Mutating a minibinder against a bacterial cytotoxin

The target was a bacterial cytotoxin.

Target sequence: MVLNKYKLNLPHAVRNLIQKLHPDIKRKIRAALEMILENPTIGKALKEELEGLWSFRVGKFRIIYRVSGNKTLDIIAIGPRMNIYRETFYLVKKEN

Starting minibinder sequence: SLPSYVAGPFRRLIARLFRSPEPRAVRGARQYADMIAEDARRARDPRERREIRRIRRFLRSRVRRAAAQ

A model of the two together, with the target as the first chain:
């Protein structure tokens, strides 16, 4: 039994996103989440002001998650990497 | 066409990184832009690659502005 598995904080919007995916992609995303929950360090740790955040790639999808000291894993961004970068561009441009 | 999700706190963090003159924020913004550059190199679709490069260029210009403050 995995006694030290992290507690997943999965926003409703993320759950809905996963349910809309093609079954093959849905399966890969769910498997990736299970792997991360068992060992969050399988992702890439970010640094500087992004410290505490991790990034894990699943095909064209990227999962960005936060690991907290209470053994909680928060999904803070997920989707095709291009969509995440477009949102970032829009956000930064809008703040001009 | 595939959906995505980006949390509000993450949006606020990214926005702050590209507007703040503080050295830690500038380094964080540079790190994020470099991750995007890596994805541009790995993109197989020429249209996607060009769009990622355009986004990265824009974000890098914001990093330079913040660093000059």
């Amino acid at each position: 039994m995995v006694l030290n598995k992290y507690k997943l904080n999965l926003p409703h919007a993320v759950r809905n996103l996963i349910q809309k995916l093609h079954p093959d992609i849905k399966r890969k995303i769910r498997a990736a989440l299970e792997m991360i929950l068992e060992n969050p360090t399988i992702g890439k740790a970010l640094k500087e002001e992004l410290e505490g955040l991790w990034s894990f790639r699943v095909g064209k999808f990227r999962i960005i998650y936060r690991v907290s000291g209470n053994k909680t894993l928060d999904i803070i961004a997920i989707g095709p990497r291009m969509n995440i970068y477009r949102e970032t561009f829009y956000l930064v441009k809008k703040e001009n | 066409s595939l959906p995505s999700y980006v949390a509000g706190p993450f949006r606020r963090l990214i926005a702050r990184l590209f507007r703040s003159p503080e050295p830690r924020a500038v380094r964080g913004a540079r790190q994020y832009a470099d991750m995007i550059a890596e994805d541009a190199r790995r993109a197989r679709d020429p249209r996607e690659r060009r769009e990622i490069r355009r986004i990265r260029r824009f974000l890098r210009s914001r990093v330079r502005r913040a660093a000059a403050q």

All structures and binding effects described here came from a structure prediction model, not from experiments.

1. The first variant changed Y to F at position 32, in the binder's second helix, and predicted affinity held steady. Y32 had hydrogen-bonded to target T88. Phenylalanine lacked the hydroxyl for that bond but still lay against target T88 and also met L50, suggesting that the ring was enough. The starting design remained the parent sequence, the best so far and the basis for the next mutation.

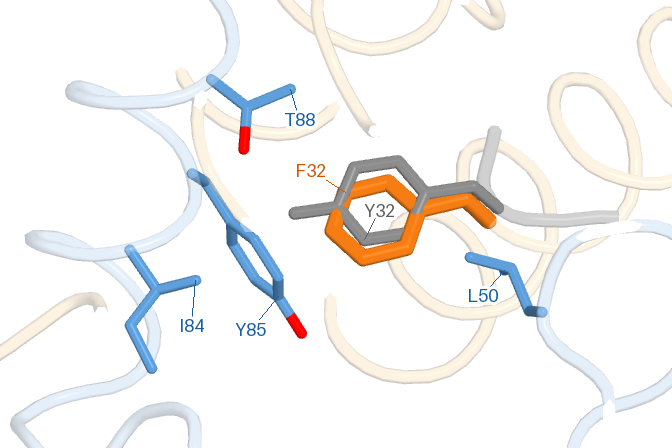
Y to F at position 32, with the old side chain gray, the new one orange, and target L50, I84, Y85 and T88 blue. Dashes in these pictures mark polar contacts in a single prediction; the text follows the consensus of the predictions, so the two can differ.

2. Mutating R to Q at position 54, in the third helix, left the ranking essentially unchanged. Arginine had only grazed target F89, and glutamine made no lasting contact, so this position seemed to contribute little. The mutation was not kept.

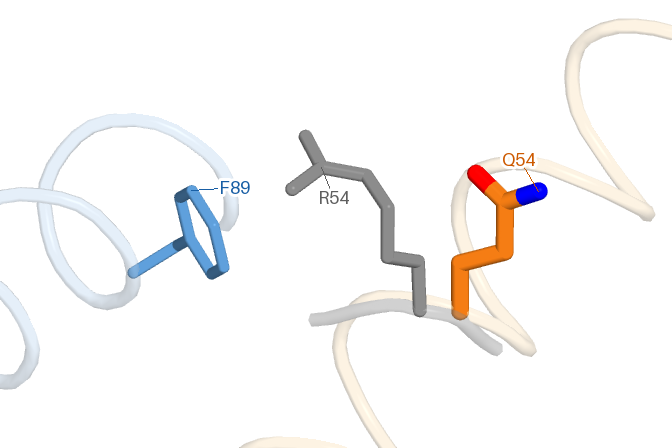
R to Q at position 54, beside target F89.

3. With E to Y at position 48, also in the third helix, predicted affinity fell sharply. The glutamate had formed a salt bridge with target R81 and rested against M82. The variant could not be placed reliably on the target and was discarded. A bulky aromatic ring may have suited the site poorly, but there were no dependable new contacts to show why.

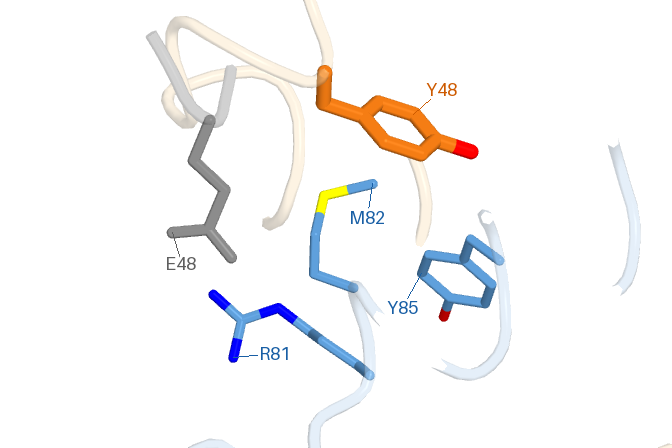
E to Y at position 48, overlaid on the parent's pose, with target R81, M82 and Y85.

4. Changing R to V at position 11, in the first helix, raised predicted affinity. Arginine had formed a salt bridge with target E87 and touched L91, whereas valine nestled against E87, T88 and L91. A compact nonpolar group may have fitted this helical surface better than a long charged one. The binder's N-terminal loop also shifted: L2 lost target F61, P80 and N83, Y5 gained target N83 and a hydrogen bond to E87, and V6 reached target A13. This variant became the parent sequence.

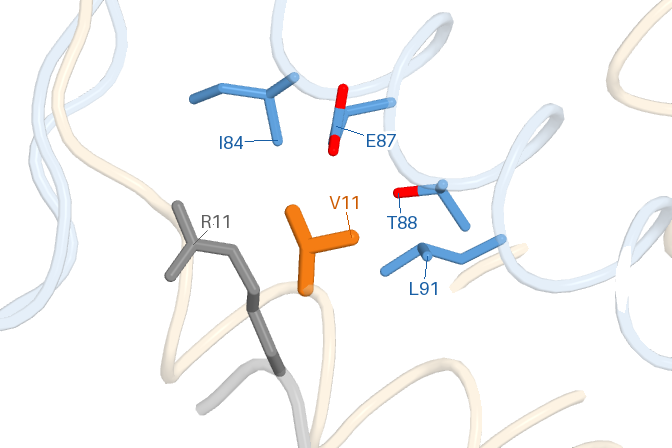
R to V at position 11, with target I84, E87, T88 and L91.

5. A variant with Y to A at position 5, in the N-terminal loop, ranked level with the parent sequence and was not kept. Tyrosine had touched target N83 and hydrogen-bonded to E87, while alanine only skimmed that region. A new backbone hydrogen bond from binder P3 to target N83 may have offset the loss.

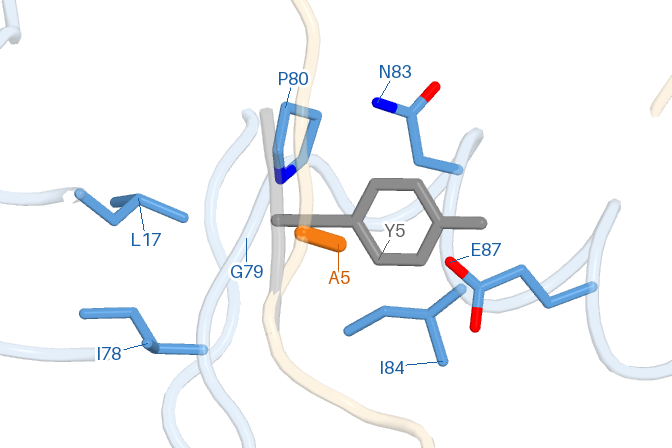
Y to A at position 5, with target L17, I78, G79, P80, N83, I84 and E87.

6. The mutation of I to M at position 52, in the third helix, ranked higher. Isoleucine had contacted target M82, and the longer, flexible methionine reached Y85 as well, plausibly filling the space between them better. Elsewhere, binder E48 switched its salt bridge from target R81 to K60, and binder R19 lost its packing against target E95. M52 joined V11 in the parent sequence.

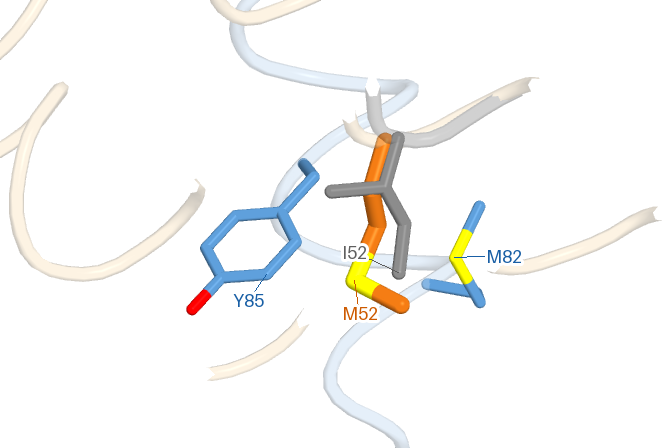
I to M at position 52, beside target M82 and Y85.

7. After a change of D to F at position 39, in the second helix, predicted affinity fell steeply. Aspartate had formed salt bridges with target R62 and R81 and a hydrogen bond with Y85. Phenylalanine could supply none of these, which probably explained why the model found no convincing binding arrangement. The variant was dropped.

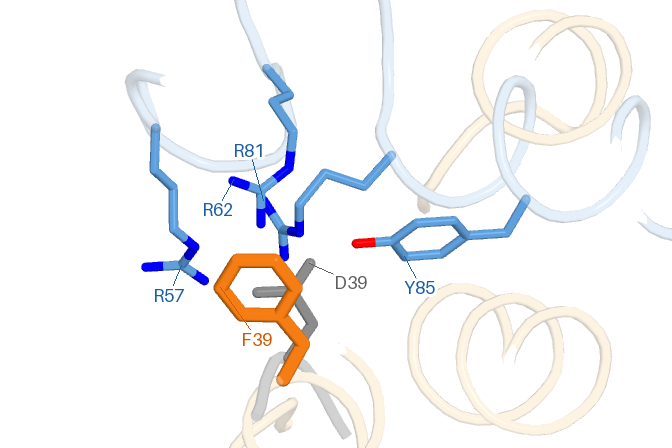
D to F at position 39, overlaid on the parent's pose, with target R57, R62, R81 and Y85.

8. The loop mutation Y to A at position 5 recurred, now alongside M52, and again made no clear difference to predicted affinity. Tyrosine's contacts with target G79, N83 and E87 faded to glancing ones, and binder S4 lost its hydrogen bond to target N83. These interactions appeared dispensable, and the parent sequence stood.

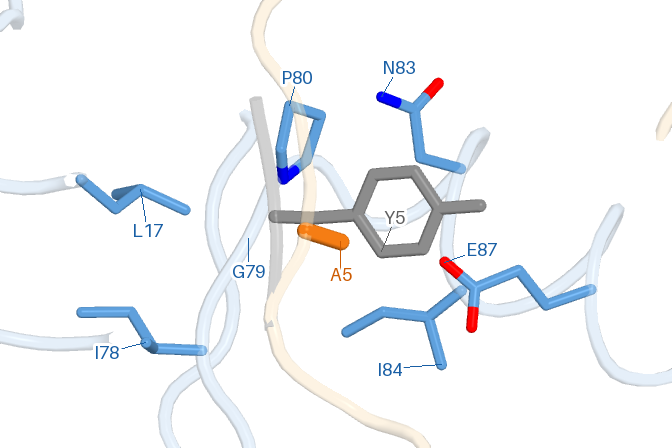
Y to A at position 5, near target L17, I78, G79, P80, N83, I84 and E87.

9. Shortening E to D at position 48 of the binder left the ranking flat. Aspartate stayed against target M82 but lost the salt bridge to K60, which implied that this ion pair added little. The parent sequence kept its glutamate.

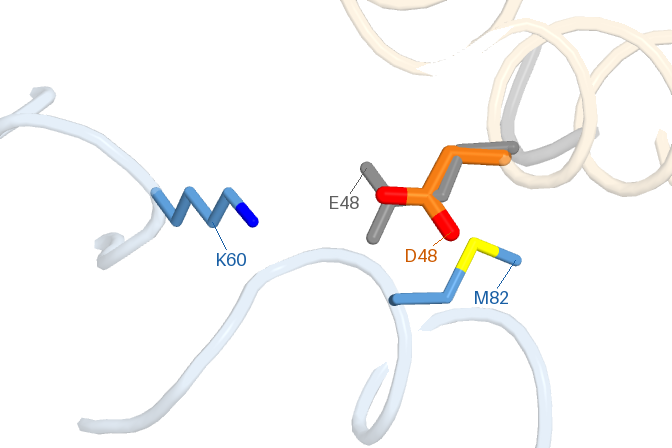
E to D at position 48, with target K60 and M82.

10. With G to A at position 28, in the second helix, predicted affinity stayed about where it was. Glycine had hardly reached target E48 and L50. Alanine settled against target E49 and L50, and binder R24 gained a salt bridge to target E48. The added contacts brought no evident benefit, and the mutation was not carried forward.

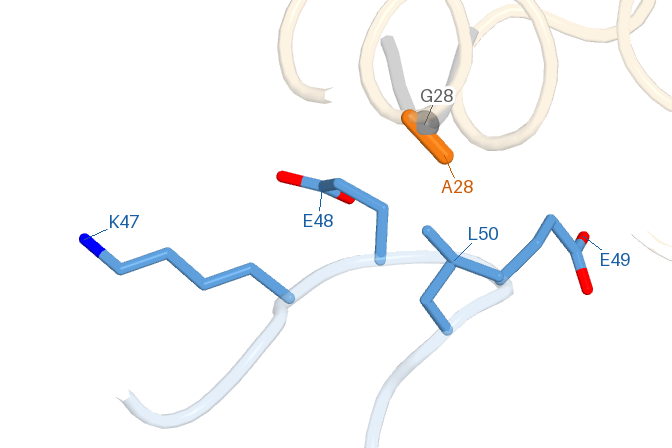
G to A at position 28, with target K47, E48, E49 and L50.

11. Mutating R to Q at position 19, in the first helix, was neutral in the ranking. A hydrogen bond to target E95 replaced the salt bridge to the same residue, so an uncharged polar partner seemed sufficient. R19 stayed in the parent sequence.

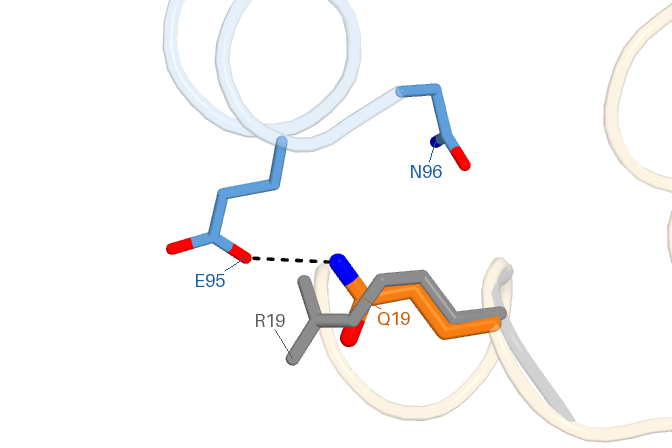
R to Q at position 19, beside target E95 and N96.

12. The variant with A to G at position 7, in the N-terminal loop, ranked alongside the parent sequence and was set aside. Alanine had leaned on target I84, whereas glycine only brushed I76 and A77. Binder S4 and Y5 lost their hydrogen bonds, while binder Y5, F10 and R19 gained packing against target I84, I76 and E95, respectively. The loop apparently had several comparable ways to sit.

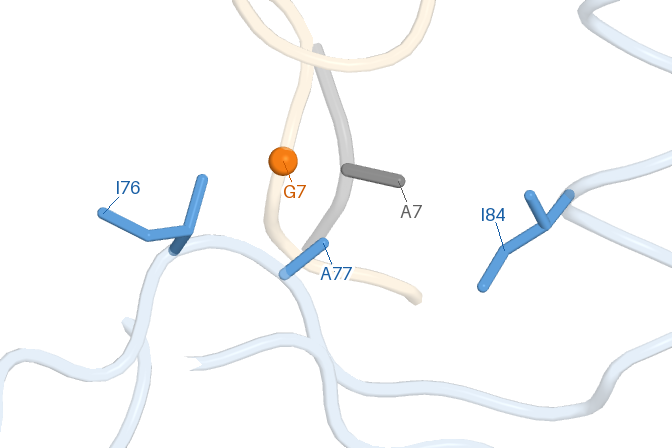
A to G at position 7, with target I76, A77 and I84.

13. A charge reversal in the binder, E to R at position 48, had no appreciable effect on predicted affinity and was not adopted. Contact with target M82 survived, but the salt bridge to K60 gave way to neighboring positive charges. With glutamate, aspartate and arginine all tolerated, the earlier fall with tyrosine more likely reflected its ring than the missing negative charge.

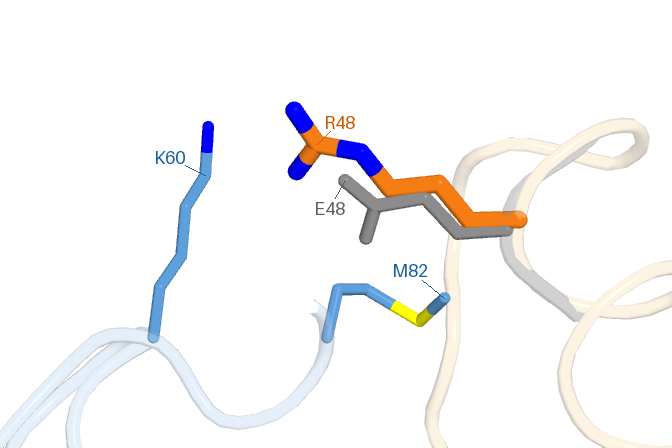
E to R at position 48, with target K60 and M82.

14. Changing Y to S at position 5 produced a comparable ranking, so the parent sequence stood. Serine's hydroxyl preserved the hydrogen bond to target E87, although the packing against G79 and N83 disappeared and binder V11 lost target T88. Once more, the large ring looked unnecessary in this loop.

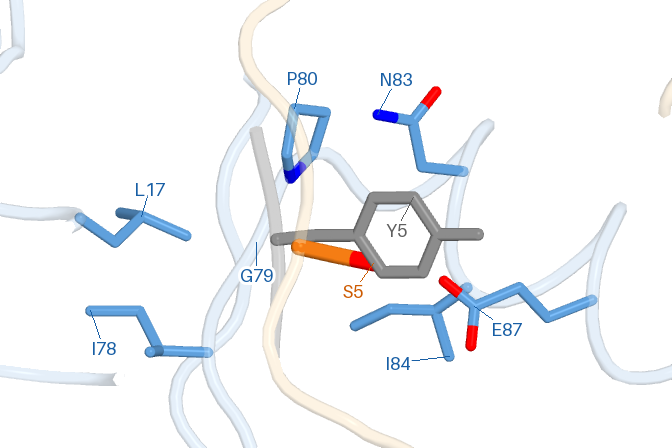
Y to S at position 5, with target L17, I78, G79, P80, N83, I84 and E87.

15. The variant carrying D to W at position 39 ranked far lower and was discarded. Its placement on the target was too uncertain to interpret. Like phenylalanine, tryptophan put a large uncharged ring where a small carboxylate had engaged target R62, R81 and Y85. Lost charge, added bulk or both could have been responsible.

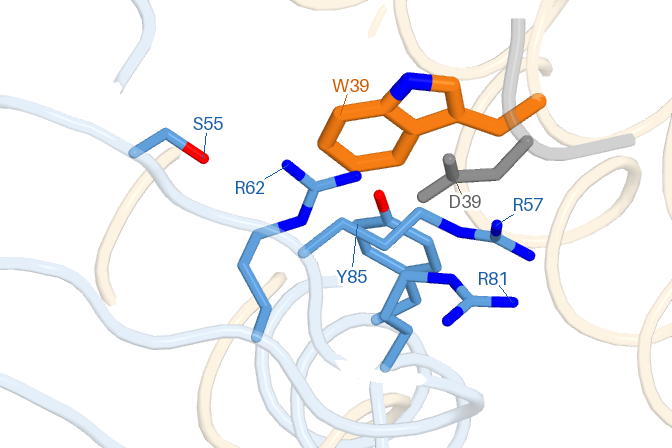
D to W at position 39, overlaid on the parent's pose, with target S55, R57, R62, R81 and Y85.

16. With Y to F at position 5, predicted affinity was essentially unmoved. Phenylalanine lay against target N83 and E87 without tyrosine's hydrogen bond to the latter. Together with the alanine and serine variants, this suggested that neither ring nor hydroxyl was required. The parent sequence retained Y5.

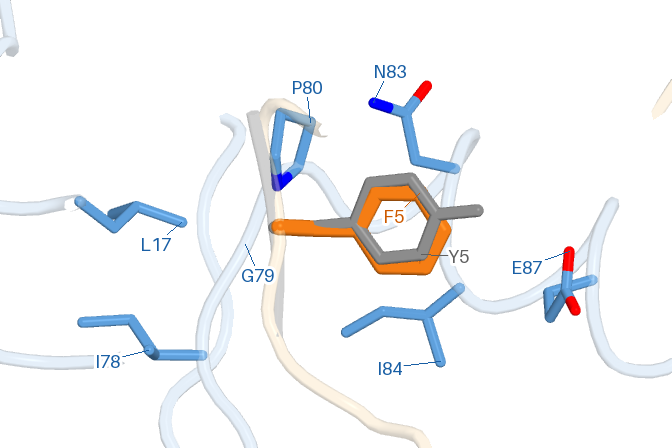
Y to F at position 5, with target L17, I78, G79, P80, N83, I84 and E87.

17. Mutating A to S at position 15, in the first helix, gave a similar ranking and was not carried forward. Serine kept alanine's contact with target L91 and added a hydrogen bond to E95. Surface hydrogen bonds compete with water, which may explain the lack of gain.

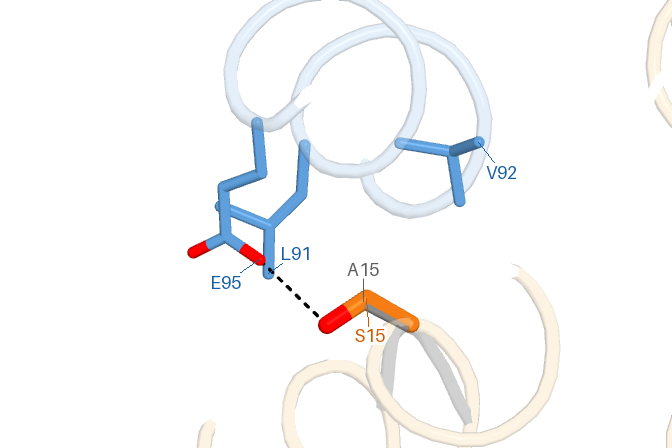
A to S at position 15, with target L91, V92 and E95.

18. A change of R to K at position 62, in the binder's third helix, left predicted affinity level. Both long, positively charged side chains lay along target V92 and N96, and so seemed interchangeable. Binder I14 also gained contact with target T88, but the parent sequence stayed as it was.

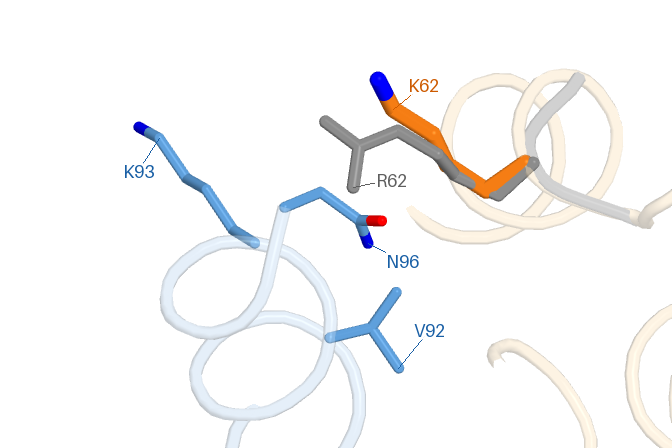
R to K at position 62, with target V92, K93 and N96.

19. Trimming R to A at position 62 of the binder also made little difference to the ranking and was not kept. Alanine lost target N96 and was only faintly in touch with V92, so the long side chain's contacts were probably peripheral.

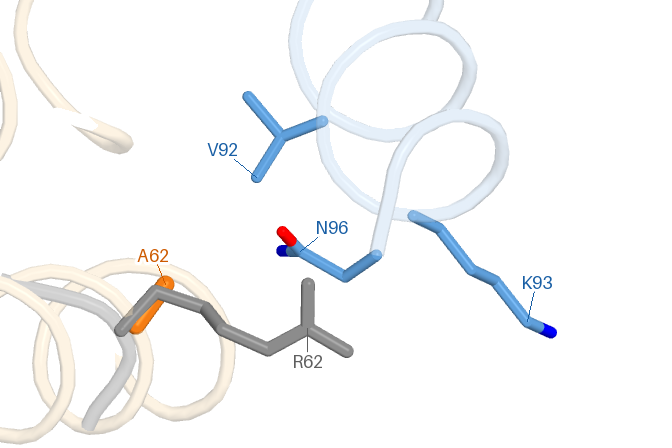
R to A at position 62, beside target V92, K93 and N96.

The best design overall combined R to V at position 11 with I to M at position 52. It ranked far higher than the starting design, and its interface was predicted with confidence.

Final sequence: SLPSYVAGPFVRLIARLFRSPEPRAVRGARQYADMIAEDARRARDPRERREMRRIRRFLRSRVRRAAAQ

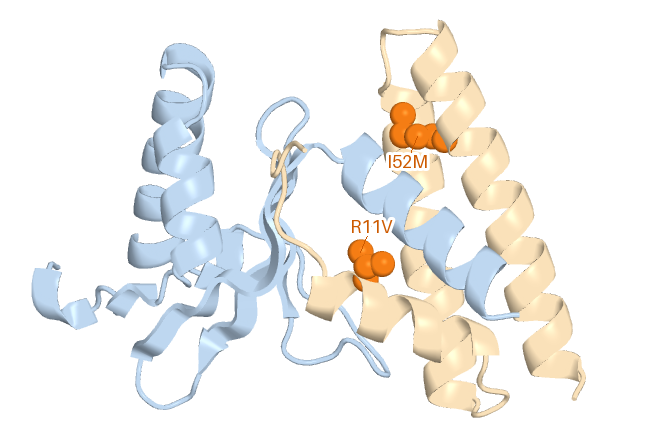
The final complex, with the target pale blue, the binder pale orange, and side chains that differ from the start as orange spheres.

Against this target, the predictions favored a small acidic residue at binder position 39, facing target R62, R81 and Y85. They also favored compact, nonpolar valine at position 11, against target E87, T88 and L91, and flexible methionine at position 52, spanning target M82 and Y85.

Much of the remaining modelled interface was hydrophobic, though these positions were never mutated. Binder F10 met target L53, I64, A77 and I84, and binder L13, I14 and L17 gathered around target L50. Binder F18, I36, I55, F58 and L59 lined the target helix bearing Y85, F89 and V92.

Binder positions 5, 7, 15, 19, 28, 32, 54 and 62 tolerated the substitutions tried without clear gain, and position 48 accepted either charge. The changes the predictions strongly disfavored were aromatic: phenylalanine or tryptophan at binder position 39 and tyrosine at binder position 48, both near target R81 and Y85.